# Replacements in a nanobody designed against TolA

The target was protein TolA from Pseudomonadales.

Target sequence: MEAIQKDEAEVVEAVDTSESDQQLDEITQYKALIQQTMKRYWARPPSARNDMVVDLSISLLPGGEVKSVVIDRSSGNGAFDNSAVQAVQKAGRFSVPSDPVLFDRHFRHFKMRFKPDDLRY

Starting nanobody (VHH), numbered sequentially along the chain: EVQLAESGGGLVEPGGSLRLSCAASGRAFLAISMGWGRQAPGKQRELVATIPSNGNTNYVDSVKGRFTISRDNAKNTVYLQMNSLKPEDTAVYYCNAWTQVRRGYLEMSWGQGTQVTVSS

Here is the predicted structure of the unmutated complex.
């Protein structure tokens, strides 16, 4: 039994159980928007392979402008790593909630995993 | 720490031209990508043009063909040549830079901005 679902870019975060159901829905919706934005801007290099994974930590300013990008785990391939970093830089901004508490807890710092979905043929 | 100083803003008539400059100092040798953003009254700041170290420039659609970004790496300076200016280009223009603070850590910095006003 195995669901094979491979996302090219993915937000990696545990949800804090102290949030209300309405806040959890909002967090989930904004995380999906972030993921959609990254899929739109990420241009996979032609040399990408299934075993290449890069993990990024991204910091935002209030309002969603990108402040910094950290490569937490390199894929071992500079072109692949740079493609993910460039996607974040090109996006420049993500949709985030205006509530400063939700922003601080769930959006100011977040992680994304980039991996190829290149075996679709 | 990277410091960014914009210049070249001002008042121009529609159809006019301006050239913006941004001098980077401090740890500017760590800058790997530079660019320009703008913030019109009541709007969020938006990226306008970027120039990474490999020279592959990017522009938002609204300025393609009118604006040209260029870079003088020896002076750590980026320029924005703005032609055929329109009233909707009125904004505070900010220089930005991505710098490698340490291996695998990139930060984005913005300058203080320079006002561009396009009006009859």
């Amino acid at each position: 039994m195995e669901a094979i679902q491979k996302d090219e870019a993915e937000v990696v975060e545990a949800v804090d159980t102290s949030e209300s159901d309405q806040q959890l829905d909002e967090i989930t919706q904004y995380k999906a928007l972030i993921q959609q934005t990254m899929k739109r801007y990420w241009a996979r290099p032609p040399s990408a392979r299934n075993d290449m994974v890069v993990d990024l930590s991204i910091s935002l300013l209030p309002g969603g402008e990108v402040k910094s990008v950290v490569i937490d785990r390199s894929s071992g391939n500079g072109a692949f790593d740079n493609s993910a970093v460039q996607a974040v830089q090109k996006a420049g901004r993500f949709s985030v909630p205006s509530d400063p508490v939700l922003f601080d807890r769930h959006f100011r710092h977040f992680k994304m995993r980039f991996k190829p979905d290149d075996l679709r043929y | 720490e990277v410091q960014l100083a914009e210049s070249g803003g001002g008042l121009v008539e529609p159809g006019g031209s301006l050239r913006l400059s941004c001098a980077a100092s401090g740890r500017a040798f760590l800058a790997i990508s530079m660019g320009w953003g703008r913030q019109a009254p009541g709007k969020q700041r938006e990226l306008v043009a970027t120039i990474p170290s490999n020279g592959n420039t990017n522009y938002v659609d609204s300025v393609k063909g009118r604006f040209t970004i260029s870079r003088d790496n020896a002076k750590n300076t980026v320029y924005l040549q703005m032609n055929s200016l329109k009233p909707e280009d009125t904004a505070v223009y900010y220089c930005n830079a991505w710098t490698q603070v340490r291996r695998g850590y990139l930060e984005m910095s913005w300058g203080q901005g320079t006002q561009v006003t396009v009006s009859s």

All structures and effects described here were predicted by computation, and none was measured experimentally.

## 1. Y105I

The predicted grip of the Y105I mutant on TolA loosened relative to the starting nanobody. The replacement exchanged an aromatic ring in CDR3 for a branched aliphatic side chain. Neither nanobody could be placed reliably on the target, so no contact accounted for the loss. The starting sequence remained the working design.

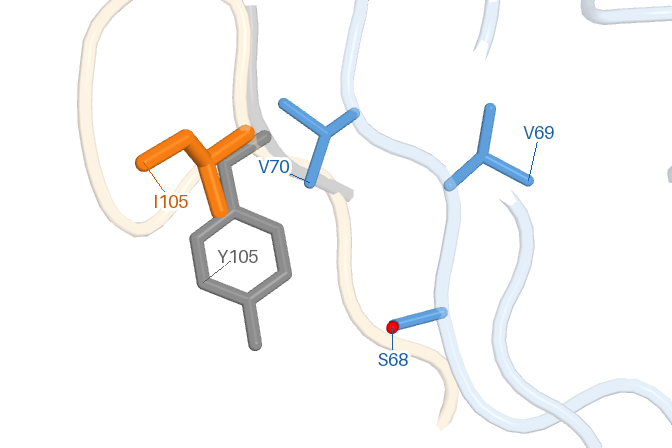
Y105I near target Ser68, Val69 and Val70, with the old side chain in gray, the new one in orange and target residues in blue. Each close-up shows one of several predicted models, with close polar atoms joined by dashes; the text follows the consensus of the predictions, so the two can differ.

## 2. N58G/L106D

When the binder took on N58G/L106D, its modelled engagement with the target was impaired. The pair removed a side chain from CDR2 and put a charge in place of a hydrophobic CDR3 residue. The binding mode stayed uncertain, and the two effects could not be separated. Neither replacement was kept.

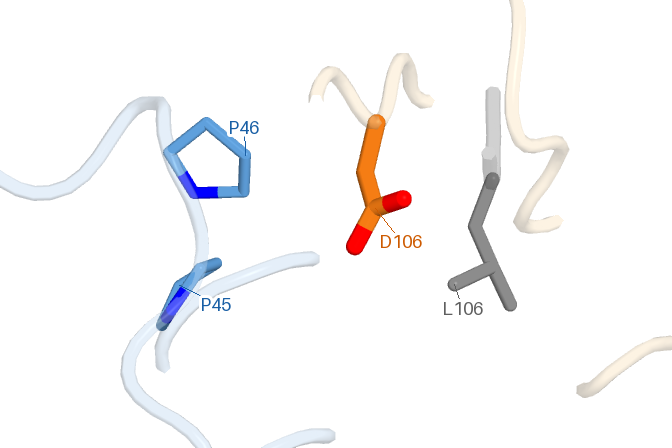
L106D near target Pro45 and Pro46, with the old binder laid onto the new pose.

## 3. W98N

The binder was modified through W98N, and its predicted affinity fell. A small polar amide replaced a large aromatic ring in CDR3. The loss of hydrophobic surface may have mattered, although no dependable pose was available before or after to show it. Trp98 was retained.

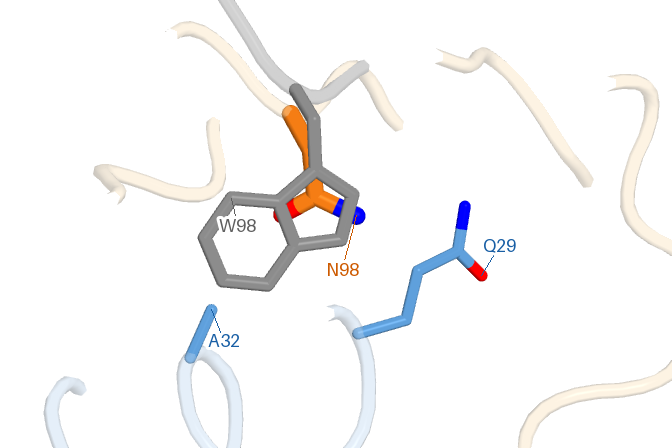
W98N near target Gln29 and Ala32, with the old binder superimposed on the new pose.

## 4. M108E

The computed grip of the M108E mutant weakened. A flexible, nonpolar CDR3 side chain became a carboxylate, and the nanobody still lacked a well-defined position on TolA. The cause was therefore unclear, and the working design kept Met108.

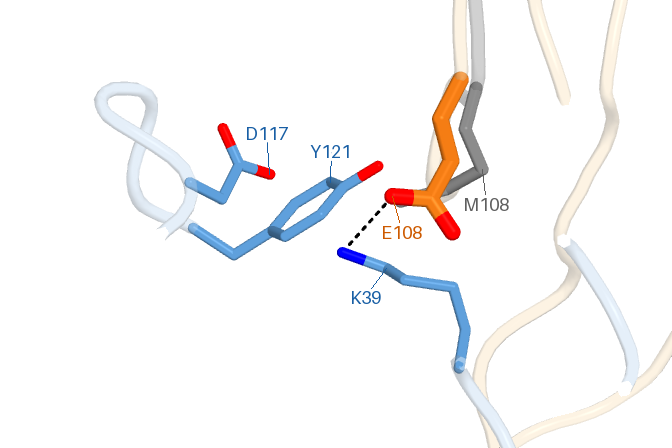
M108E near target Lys39, Asp117 and Tyr121, with the old binder laid onto the new pose.

## 5. W98L

With W98L, the binder's engagement was predicted to be impaired. Again, no contacts could be assigned. Leucine, like asparagine, fared worse than tryptophan, suggesting that this position needed the size or shape of the indole as well as its hydrophobicity. The mutant was set aside.

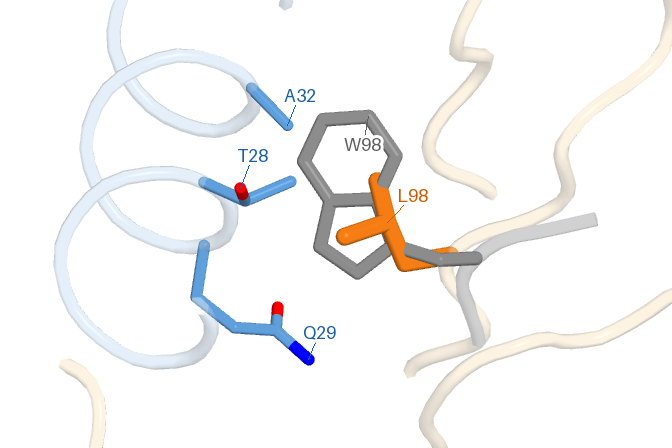
W98L near target Thr28, Gln29 and Ala32, with the old binder superimposed on the new pose.

## 6. E107Q

Modification through E107Q lowered the expected affinity. The replacement removed a negative charge from CDR3 while roughly preserving the side chain's shape. Both poses were too uncertain to explain the result, and Glu107 stayed in the working design.

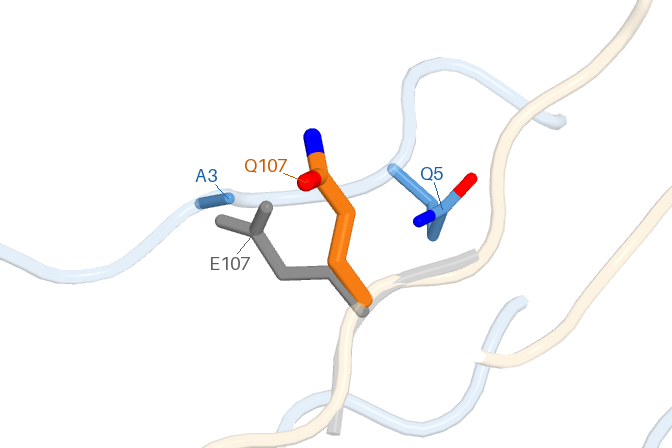
E107Q near target Ala3 and Gln5, with the old binder laid onto the new pose.

## 7. L106Y

The predicted grip of the L106Y mutant tightened greatly. With leucine at this CDR3 position, the nanobody had no reliable binding mode, whereas with tyrosine it adopted a defined one. Binder Tyr106 formed a backbone-to-backbone hydrogen bond with Val69 in a target strand and rested against Val85 in a target helix.

Leucine could in principle have made the same backbone bond, so the gain probably arose from the side chain. The broad ring may have covered the hydrophobic surface between strand and helix, steadying CDR3 along the strand's edge. This mutant became the working design.

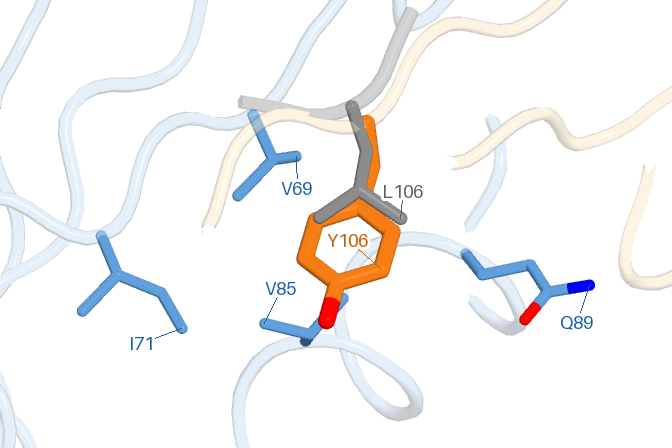
L106Y with target Val69, Ile71, Val85 and Gln89.

## 8. Y105V/M108N

When the working design took on Y105V/M108N, its modelled engagement was essentially preserved. In CDR3, Val105 lay against target Val70 as the tyrosine had. Binder Asn108 kept the main-chain hydrogen bond to target Lys67, traded methionine's contact with target Gln89 for packing against Lys67, and added a hydrogen bond to the backbone of target Val66.

Elsewhere, binder Trp98 gained contact with target Val66 and lost its hydrogen bond to Gln89. These exchanges appeared to balance, and the pair was not carried forward.

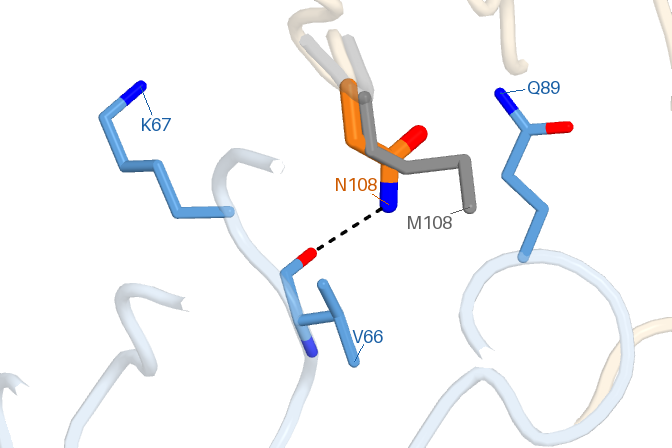
M108N with target Val66, Lys67 and Gln89.

## 9. A31I/P52N

The binder was modified through A31I/P52N, and its computed affinity fell sharply. Neither position 31 in CDR1 nor position 52 in CDR2 touched TolA consistently, before or after. Binder Ser33 gained a hydrogen bond to target Gln89, while binder Trp98 lost its own bond to that residue and came against target Val66.

These small shifts did not explain so large a loss. A bulkier residue or the removal of a proline might have altered the loops indirectly. The working design was unchanged.

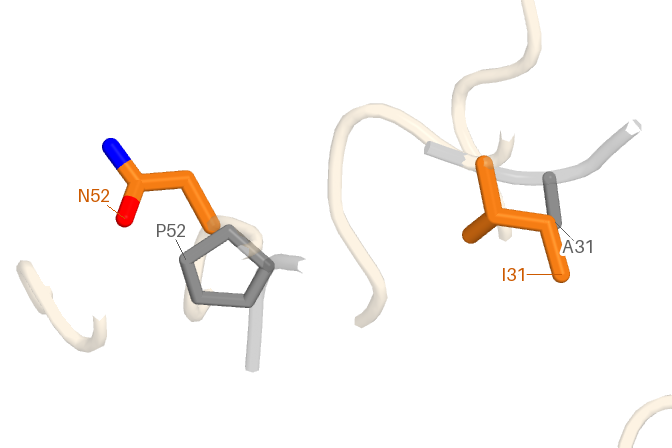
A31I and P52N, with no target residue close enough to be drawn.

## 10. N58D/Q100E

The grip of the N58D/Q100E mutant was predicted to tighten. Two amides, in CDR2 and CDR3 respectively, became carboxylates, and neither position made a lasting target contact in either form. The hydrogen bond to target Gln89 again passed from binder Trp98 to binder Ser33, and Trp98 gained contact with target Val66.

The same rearrangement had accompanied the loss with A31I/P52N, so it could not by itself explain the gain. Longer-range attraction to target Lys67, Lys90 and Arg93 was one possibility. Neither replacement could be credited alone, and both joined L106Y in the working design.

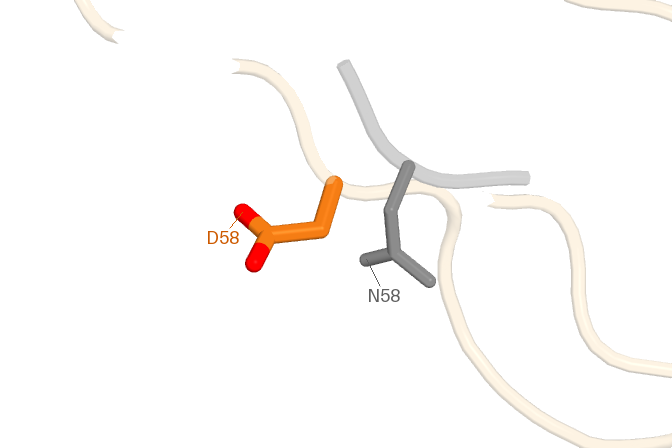
N58D, with no target residue near enough to be shown.

## 11. S33G/Y106M

Once the binder took on S33G/Y106M, its predicted engagement was severely impaired. Glycine at CDR1 position 33 lacked the serine hydroxyl, and the hydrogen bond to target Gln89 disappeared. Binder Met106 kept tyrosine's backbone bond to target Val69 and its contacts with target Ile71 and Val85, and also lay against Val69.

The missing hydrogen bond, the exchange of a rigid ring for a flexible chain, or both could have been responsible. The mutant was dropped.

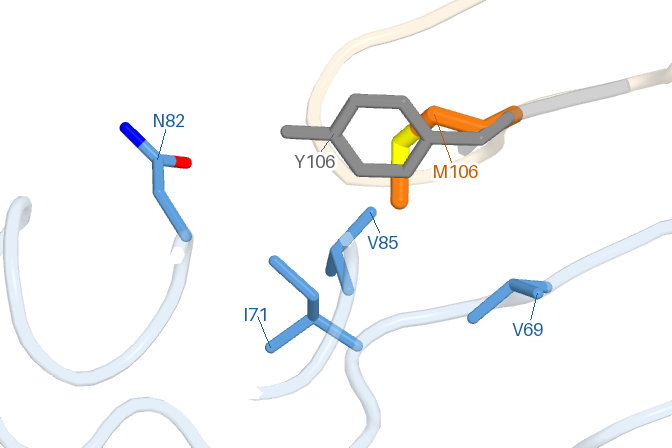
Y106M with target Val69, Ile71, Asn82 and Val85.

## 12. Y106H/E107D

Modification through Y106H/E107D caused a large fall in modelled affinity. The nanobody moved to a different pose, in which His106 lay against target Ser68 and Val70, without tyrosine's backbone bond to Val69 or its packing with Ile71 and Val85. Binder Glu107 had only grazed target Lys67 and Ser68, whereas Asp107 formed a main-chain hydrogen bond with Lys67.

The smaller, more polar histidine may have been a poor anchor on this hydrophobic surface, but the shortened acid could also have driven the shift. Neither replacement was adopted.

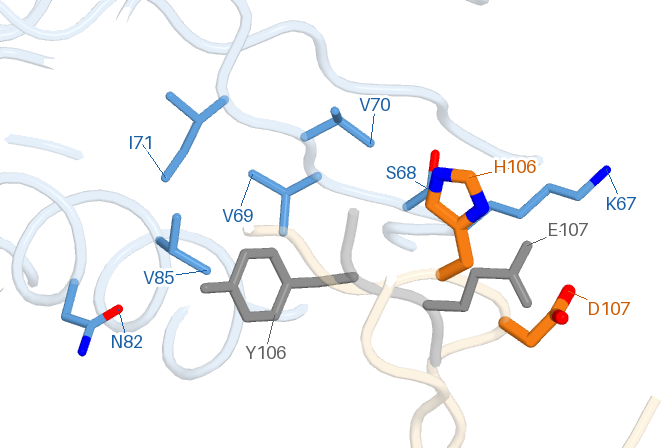
Y106H and E107D with target Lys67 through Ile71, Asn82 and Val85.

## 13. P52N

The predicted grip of the P52N mutant neither tightened nor loosened appreciably. This CDR2 position made no persistent contact with TolA as either proline or asparagine. The result pointed to A31I, alone or in combination, as the likelier source of the loss with A31I/P52N, although the working design had changed in between. Pro52 was retained.

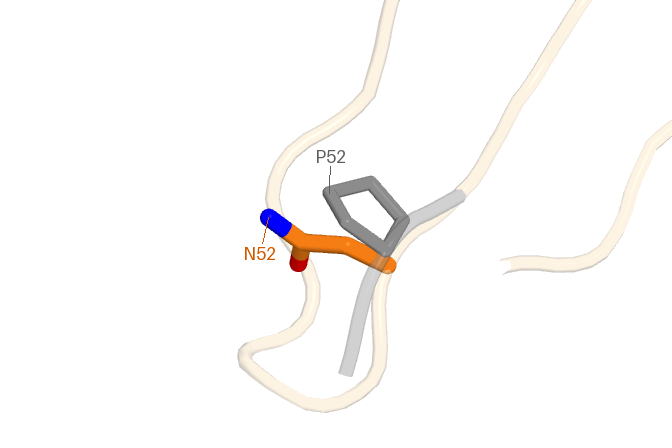
P52N, with no target residue close enough to be drawn.

## 14. N56D

With N56D, the binder's engagement was expected to be preserved. Neither the amide nor the acid at this CDR2 position engaged the target steadily. Added negative charge was thus not beneficial everywhere, and any electrostatic gain from N58D/Q100E presumably depended on its location. The working design kept Asn56.

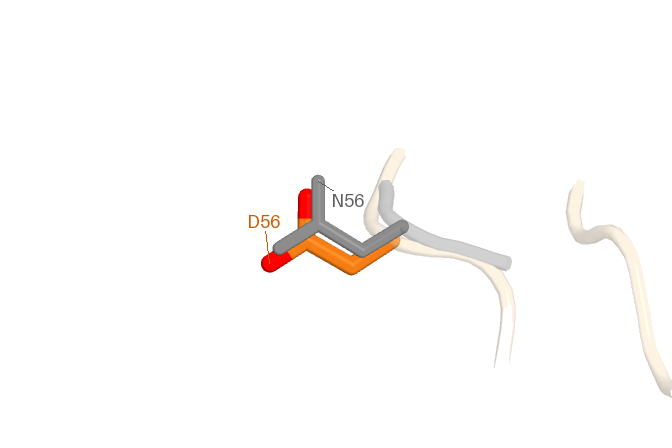
N56D, with no target residue near enough to be shown.

## 15. Y105V

The binder was modified through Y105V alone, and its computed affinity held about steady. Binder Tyr105 had covered target Ser68 and Val70, while valine reached only Val70. The ring and its contact with Ser68 therefore seemed dispensable in this pose. That tolerance might not be general, since isoleucine had been unfavorable in the starting nanobody. Tyr105 was retained.

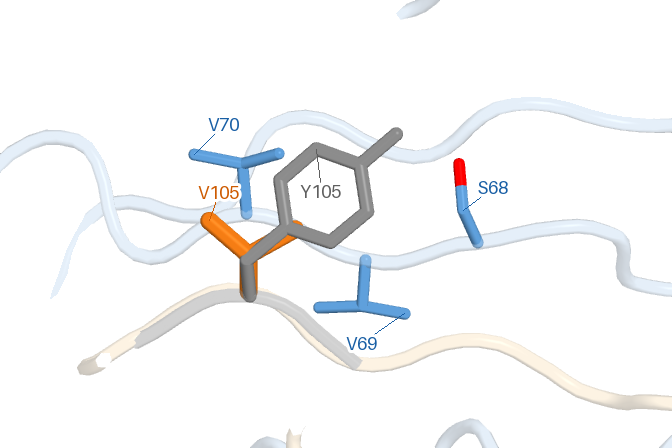
Y105V with target Ser68, Val69 and Val70.

## 16. S33Y

The modelled grip of the S33Y mutant loosened markedly. Binder Ser33 had hydrogen-bonded to target Gln89, but tyrosine only leaned against it, and binder Trp98 lost contact with target Val85. The large ring probably crowded the space beside the target helix, costing a polar interaction and disturbing nearby hydrophobic packing. A need for a small hydrogen-bonding residue was also consistent with the earlier S33G/Y106M result. Ser33 stayed in the working design.

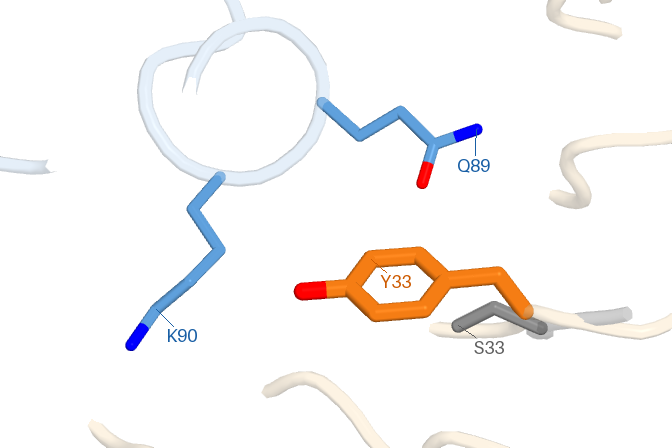
S33Y with target Gln89 and Lys90.

## 17. Y106I/M108L

When the binder took on Y106I/M108L, its predicted engagement was greatly impaired. In the working design, Tyr106 and Met108 made backbone hydrogen bonds to target Val69 and Lys67, respectively, and the tyrosine contacted target Ile71 and Val85. The mutant could no longer be placed with confidence.

Both new side chains were hydrophobic, so that property alone was apparently insufficient. Loss of the ring was a plausible cause, given the starting nanobody's behavior with Leu106, but a contribution from M108L could not be excluded. The pair was discarded.

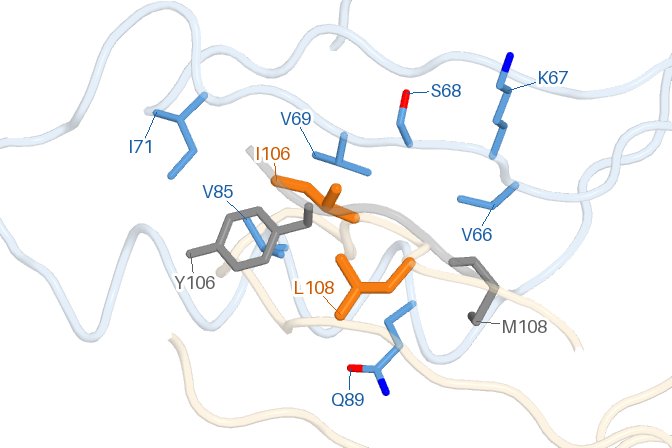
Y106I and M108L laid onto the earlier design's pose, with target Val66 through Val69, Ile71, Val85 and Gln89.

## 18. G104I

Modification through G104I lowered the expected affinity steeply. Gly104 in CDR3 had formed a main-chain hydrogen bond with target Ile71, and with isoleucine no trustworthy pose remained. Glycine permits close approaches and backbone angles that a β-branched residue resists, and either property may have been needed to pair with the target strand. The replacement was not kept.

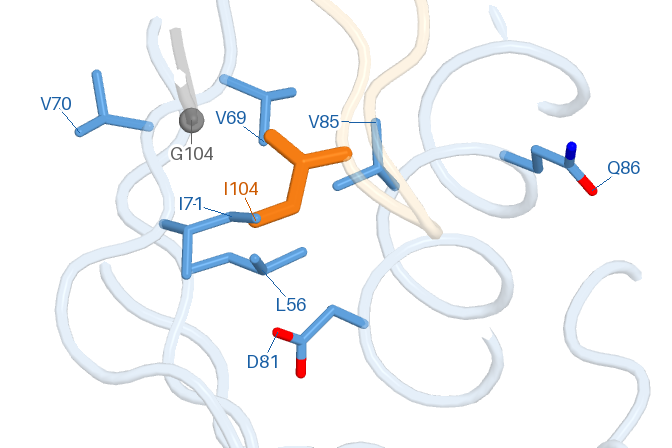
G104I laid onto the earlier design's pose, with target residues including Val69, Val70, Ile71 and Val85.

## Final design and the preferences of TolA

The best design overall carried N58D/Q100E/L106Y and was predicted to bind far better than the starting nanobody, with a confidently modelled interface.

Final sequence: EVQLAESGGGLVEPGGSLRLSCAASGRAFLAISMGWGRQAPGKQRELVATIPSNGNTDYVDSVKGRFTISRDNAKNTVYLQMNSLKPEDTAVYYCNAWTEVRRGYYEMSWGQGTQVTVSS

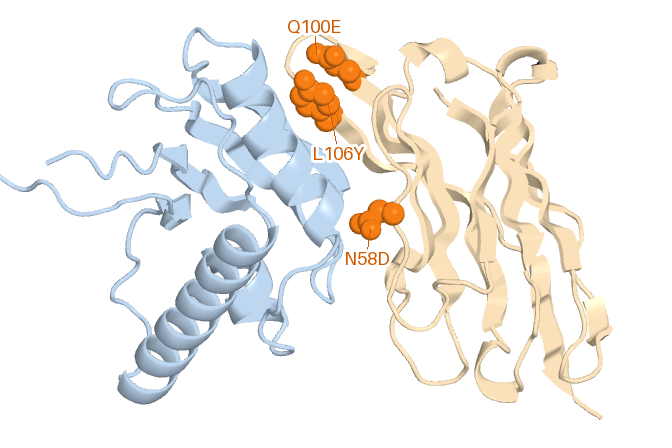
The whole final complex, with the target in pale blue, the binder in pale orange and the side chains that differ from the start as orange spheres.

The predictions favored a CDR3 that ran alongside a TolA strand, with binder Gly104, Tyr106 and Met108 making backbone hydrogen bonds to target Ile71, Val69 and Lys67, respectively. They also favored two large aromatic residues over the adjoining, mostly hydrophobic surface: binder Tyr106 against target Ile71 and Val85, and binder Trp98 against target Val66, Val69, Val85 and Gln89. At binder position 33, a small polar side chain able to bond with target Gln89 was preferred.

The framework also took part, although its contacts were not tested by replacement. Binder Gln44 rested against target Arg93, and binder Arg45 formed a salt bridge with target Glu65 and a backbone hydrogen bond to Arg93. Outside the direct contacts, the binder's acidic pair Asp58 and Glu100 was favored for reasons that remained uncertain. Valine at binder position 105 was tolerated, alone or with asparagine at 108.

The predictions argued against adding bulk at binder positions 33 and 104 and against shrinking Trp98. Less directly, they disfavored enlarging binder Ala31 or giving up Tyr106, since every double mutant that did either fared far worse. Overall, they favored a binder that kept its CDR3 backbone free to pair with the strand and supported that pairing with aromatic side chains reaching toward the helix.